Shaping a minibinder for Escherichia coli YtfJ

The target is the uncharacterized E. coli protein YtfJ: HQFETGQRVPPIGITDRGELVLDKDQFSYKTWNSAQLVGKVRVLQHIAGRTSAKEKNATLIEAIKSAKLPHDRYQTTTIVNTDDAIPGSGMFVRSSLESNKKLYPWSQFIVDSNGVALGAWQLDEESSAVVVLDKDGRVQWAKDGALTPEEVQQVMDLLQKLLK

The starting minibinder is: SEEELEKLSEAILDQHDFAFSFYFDAAELNPEKLKGAKEVKERYRKLLEENKGDIPKMMRIFKEASEEVKEILSR

In silico complex, binder last:
């Protein structure tokens, strides 16, 4: 991966499809770029559009949900790579993200239909990446792959420190 | 080719499971909705497996699964 502690992530823009927005019960997509990763402490996750990639860091995501972090100062951002070999399957994945966004409207989803983040950040095609960002969008911790239980605890401790 | 159809069939099965992992997240705070979503996933996964190689039919099955689970979640 191309994440360096103390730096912002390498800049990217995602236009196809971009950020999933829920406004007054209406879903839409808007162009998104990595400069928007400021203002809150953040876990940035990138997942390949495969079941195995989503499963790799489920334990971390559950720990974050259980910690009930303050939505005004913390956000989870998930980039889902939907660049797949089966035309039309992406719309069913997007429908599932909409259902998720209804339950967790403070969470951010970015749909990347062209693998822009995967390529620019040199990520594993089948892995899930986890990046901890401070409120200035600077990398504090990064891994492309499944976190160990010890690494999950390190991330949770770091989030609490950054949120103080 | 038969190899290509096998790869596409396995990809559809994985996309079905992938989408349902998000539907389960959307239902996780409601045990009856989660139970219903799991039942829909398994029933349609069986239909997908029974129709491997028929890509248009598998895509229709995936669509129907998505429609049924969204109805359950909207209750």
């Amino acid at each position: 991966h191309q994440f360096e502690t103390g730096q912002r992530v390498p800049p990217i823009g995602i236009t196809d499809r971009g950020e999933l927005v829920l406004d007054k019960d209406q879903f839409s997509y808007k162009t998104w770029n990595s400069a928007q990763l400021v203002g809150k402490v953040r876990v940035l996750q990138h997942i390949a559009g495969r079941t195995s990639a989503k499963e790799k860091n489920a334990t971390l995501i559950e720990a974050i949900k259980s910690a009930k972090l303050p939505h005004d100062r913390y956000q989870t951002t998930t980039i889902v790579n939907t660049d797949d070999a089966i035309p039309g399957s992406g719309m069913f994945v997007r429908s599932s993200l909409e259902s998720n966004k209804k339950l967790y409207p403070w969470s951010q989803f970015i749909v990347d239909s062209n693998g822009v983040a995967l390529g620019a950040w040199q990520l594993d095609e089948e892995s899930s990446a986890v990046v901890v960002l401070d409120k200035d969008g600077r990398v504090q911790w990064a891994k492309d792959g499944a976190l160990t239980p010890e690494e999950v605890q390190q991330v949770m401790d770091l989030l609490q420190k950054l949120l103080k | 080719s038969e190899e290509e159809l096998e790869k596409l069939s396995e990809a559809i099965l994985d996309q079905h499971d992938f989408a349902f992992s998000f539907y389960f997240d959307a239902a996780e705070l409601n045990p009856e909705k989660l139970k219903g979503a799991k039942e829909v996933k398994e029933r349609y996964r069986k239909l997908l497996e029974e129709n491997k190689g028929d890509i248009p039919k598998m895509m229709r099955i995936f669509k129907e699964a998505s429609e049924e689970v969204k109805e359950i979640l909207s209750r």

All structures and outcomes described here are computational predictions, not experimental measurements.

Round 1 applies D17→S + F18→Q + S66→V to the starting binder and is expected to reduce affinity sharply. The binder's F18 lies against target I47, V80 and V93 and the G49–T51 stretch. Glutamine finds a hydrogen bond to the target's N81 backbone but gives up much of that packing, probably a poor trade in a largely nonpolar pocket.

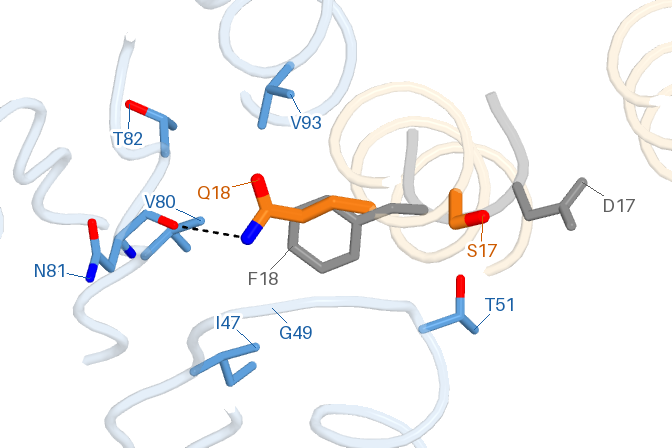
F18→Q and D17→S near target I47, T51, V80, N81 and V93, with old side chains gray, new ones orange and target residues blue. Each close-up shows one of several predicted models, with close polar atoms joined by dashes; the text goes by what most predictions agree on, which may be fewer bonds.

Round 2, A11→L + F18→Y + K70→T, is strongly disfavored by the calculation relative to the starting design. Tyrosine keeps most of phenylalanine's contacts and hydrogen-bonds to the target backbone at A48 and N81, but loses target V80. Burying its hydroxyl may cost more than those bonds return, although the other substitutions could share the blame.

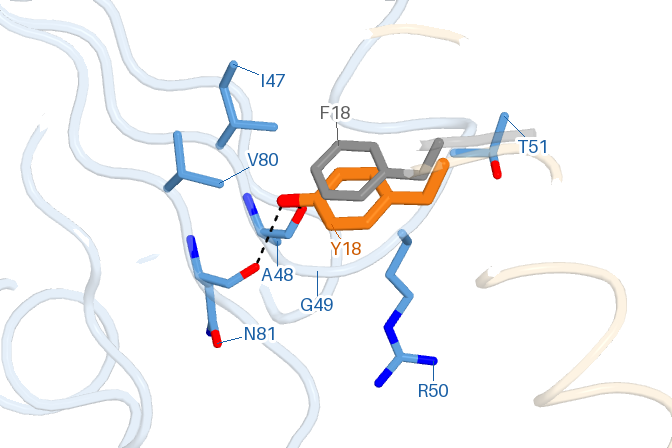
F18→Y among target I47, A48, V80 and N81.

In round 3, F22→W + Y23→F + K63→G is expected to enhance affinity. Tryptophan retains contact with target K54, S96 and L97 and also reaches I47, V80 and F109, suggesting that it fills a hydrophobic hollow more completely. Binder F23 covers target S95, S96 and S99 as tyrosine did, while binder G63 largely lets go of target F92. This becomes the best design so far and the base for further substitutions.

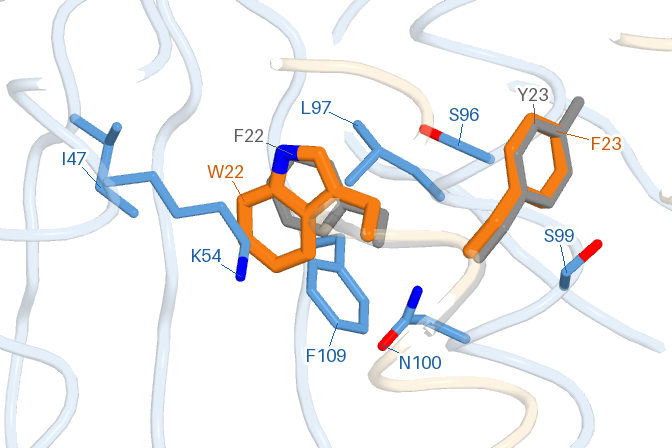
F22→W and Y23→F beside target I47, S96, L97, S99 and F109.

Round 4 tries F18→N + W22→E + A26→M, which is predicted to destabilize the complex severely. The binder cannot be placed reliably, so its new contacts are unknown. Replacing both deeply packed rings with polar or charged groups is a likely cause.

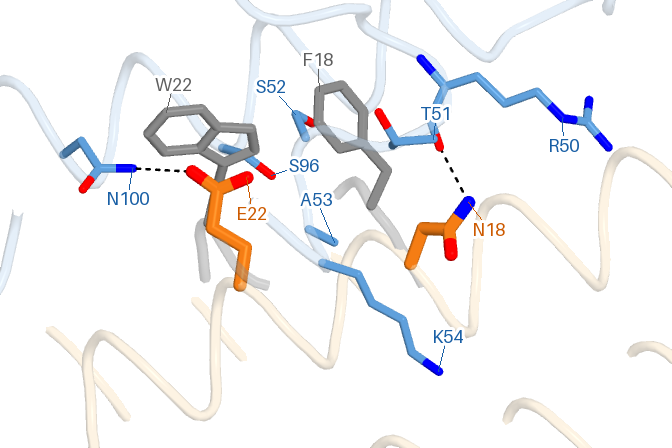
W22→E and F18→N with target T51, K54, S96 and N100.

S21→E, in round 5, is predicted to be harmless but no help, and is not kept. Glutamate still rests against target K54, but loses serine's hydrogen bond to it and sits near the like charge of target E55. No salt bridge forms despite the neighboring lysine.

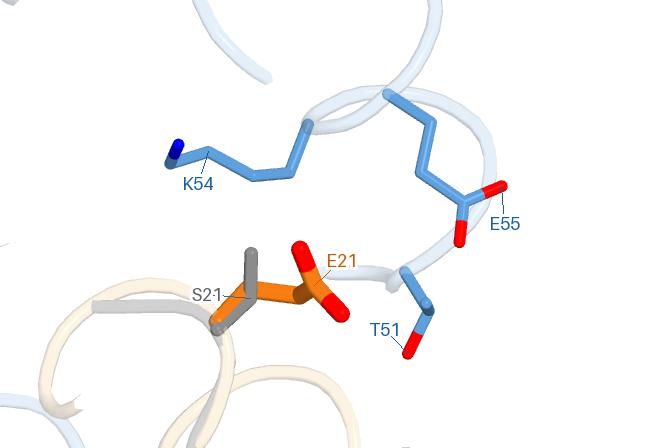
S21→E next to target T51, K54 and E55.

Round 6 combines L8→R + W22→F + D25→E and is expected to leave affinity about unchanged. The smaller ring loses target I47 and V80. Meanwhile, binder E25 keeps aspartate's salt bridge to target K54 and adds another to K65 and a hydrogen bond to N100. Binder position 8 only grazes the target either way. Gains and losses may cancel, and the round 3 design stays.

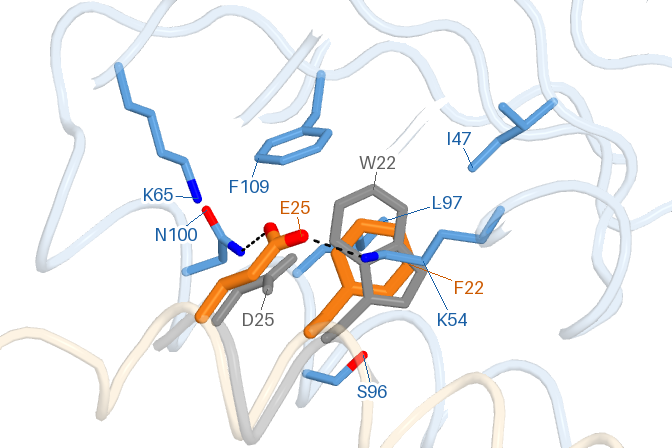
W22→F and D25→E with target I47, K54, K65 and N100.

Round 7 makes W22→F alone, and this is expected to hurt. Contacts with target I47, V80 and F109 disappear. This isolates the value of tryptophan and suggests that another substitution in round 6, plausibly D25→E, compensates for its removal.

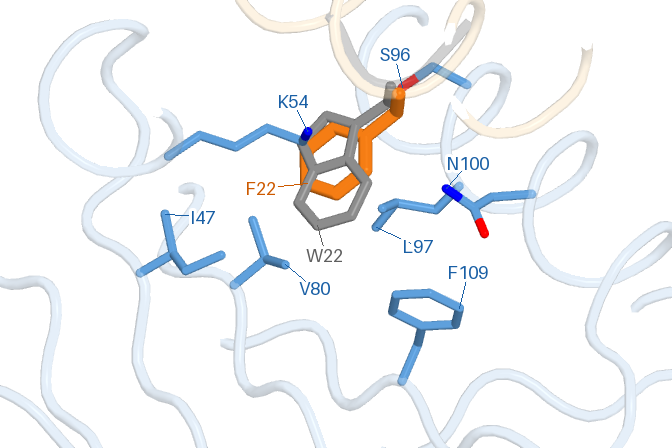
W22→F facing target I47, V80, L97 and F109.

In round 8, A19→Y is predicted to be very harmful. Alanine only brushes target F92, V93 and S96, whereas tyrosine presses on F92 and S96. Elsewhere, binder A11, Q15 and F18 lose their packing against target I86, S89 and I47, respectively. The bulky ring may wedge the helix out of position.

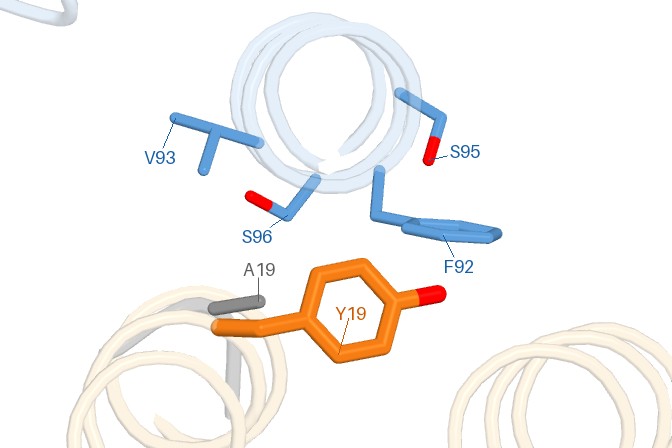
A19→Y beside target F92, V93 and S96.

Round 9 introduces A26→L + M59→L + F62→I, a set the calculation strongly disfavors. Binder L26 gains target L103, but on the binder's third helix, position 59 loses target G88 and position 62 loses target S89. The branched replacements may fit this surface less well, though their effects cannot be separated.

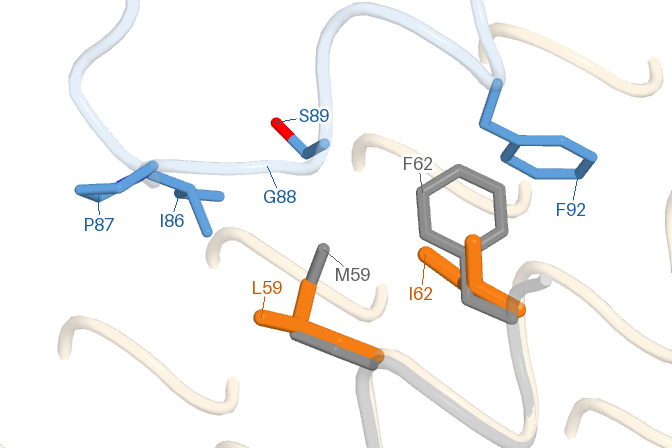
M59→L and F62→I near target G88, S89 and F92.

With D14→Q + S21→W + D25→Q, round 10 is expected to reduce affinity greatly. Binder D14 hydrogen-bonds to both the backbone and side chain of target T51, and glutamine exchanges this network for a bond to the target's R50 backbone. Binder Q25 forfeits the salt bridge to target K54. The new packing of binder W21 on target I47 and E55 apparently cannot offset these polar losses.

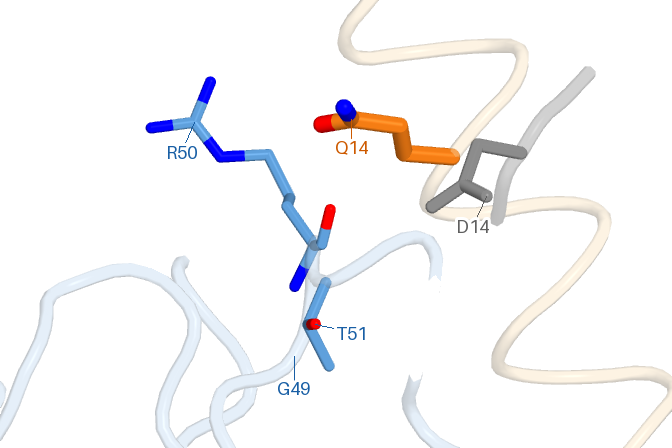
D14→Q at target G49, R50 and T51.

Round 11 tests L8→W, which is predicted to destabilize the complex slightly. Tryptophan lies against target I86, which leucine hardly reaches, but binder D14 and E28 lose packing with target R50 and K65. Extra contact at the rim need not improve the whole interface.

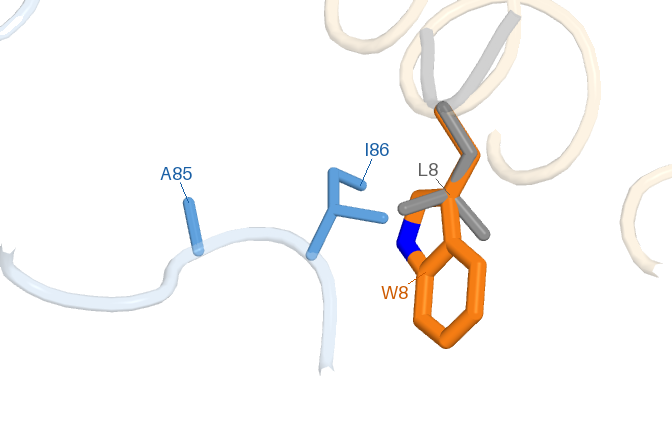
L8→W alongside target A85 and I86.

D14→Y + F18→E + K70→N, in round 12, is expected to hurt badly. No trustworthy arrangement of the complex emerges. The substitutions remove the aspartate that bonds to target T51 and put a charge where binder F18 meets nonpolar surface, and either could explain the outcome.

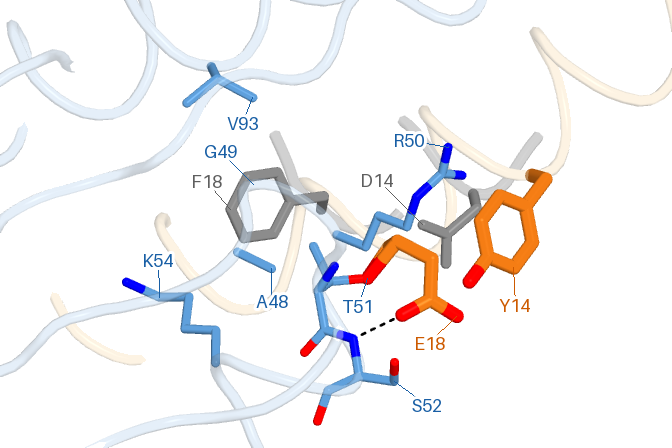
F18→E and D14→Y with target R50, T51, K54 and V93.

In round 13, W22→K is heavily disfavored by the calculation. Lysine still touches target K54 and S96 but abandons the hydrophobic I47, V80, L97 and F109. Tryptophan thus outranks phenylalanine, with lysine well behind, consistent with a site that rewards a broad nonpolar ring.

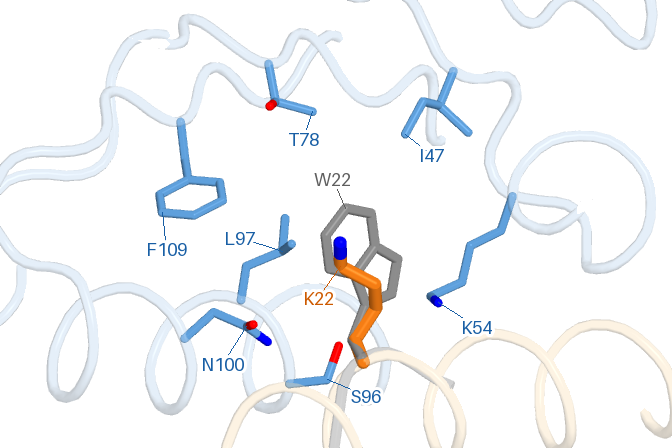
W22→K among target I47, K54, L97 and F109.

Round 14 makes A26→T, which is predicted to be very harmful. Threonine touches target S99 and N100 just as alanine does, so the local contacts do not explain the loss. Binder F18 parts from target I47, and binder E28 loses its hydrogen bond to target Y104, hinting that the added bulk shifts the helix.

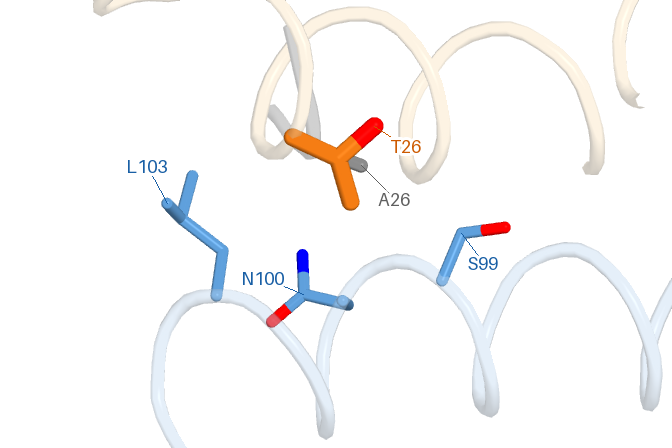
A26→T next to target S99, N100 and L103.

Round 15 applies D25→E + L29→K + S66→V to the round 3 design and is predicted to stabilize the complex. As in round 6, the longer glutamate pairs with both target K54 and K65 and hydrogen-bonds to N100. Binder K29 extends leucine's contact with target L103 to Y104, and binder V66 offers target F92 a more hydrophobic partner than serine. No single substitution can be credited, and all three enter the best design so far.

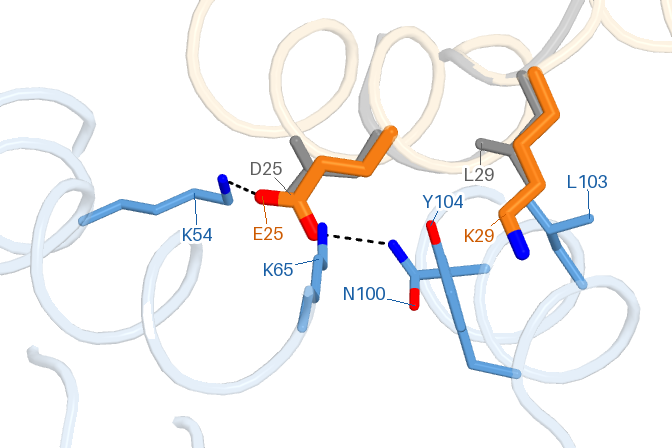
D25→E and L29→K with target K54, K65, N100, L103 and Y104.

In round 16, A19→T is expected to help slightly and is kept. Threonine settles against target F92, which alanine only skims, and binder W22 regains a contact with target V80 lost in the previous round. Given the result with tyrosine, position 19 seems to have room for only a small addition.

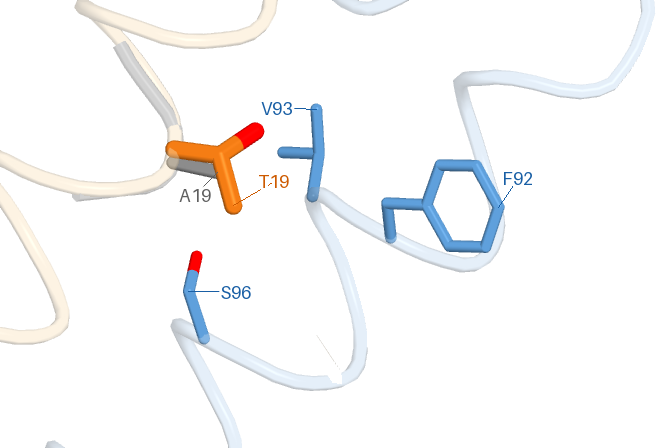
A19→T beside target F92, V93 and S96.

The best design overall carries A19→T + F22→W + Y23→F + D25→E + L29→K + K63→G + S66→V. Its interface is modelled with confidence, and the calculation favors it far above the start.

Its sequence is: SEEELEKLSEAILDQHDFTFSWFFEAAEKNPEKLKGAKEVKERYRKLLEENKGDIPKMMRIFGEAVEEVKEILSR

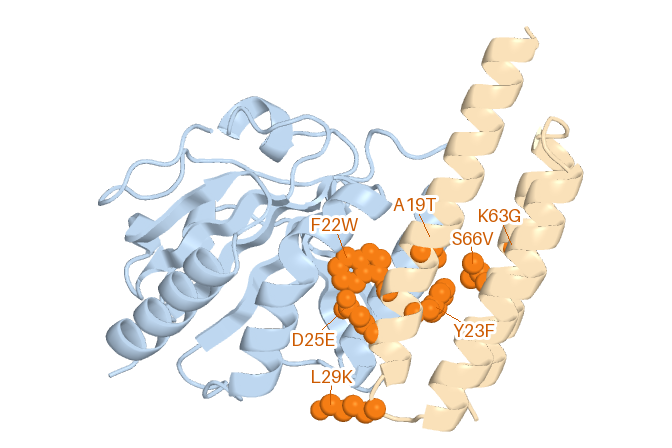
The final complex, with the target pale blue, the binder pale orange and the substituted side chains as orange spheres.

Against YtfJ, the predictions favor a helix with two aromatic anchors: phenylalanine at binder position 18, against target I47, V80 and V93, and tryptophan at 22, reaching target L97 and F109. Acidic residues flank them, with aspartate at 14 hydrogen-bonding to target T51 and glutamate at 25 spanning target K54 and K65. Binder M59, F62 and V66 supply nonpolar cover from target G88 to F92, although binder positions 14, 18, 25, 59, 62 and 66 are varied only in combinations.

The predictions also favor small side chains where the helix lies close to the target, namely threonine at 19 and alanine at 26. They disfavor polar or charged replacements for the anchors, a large ring at 19 and added bulk at 26, even where these bring new contacts.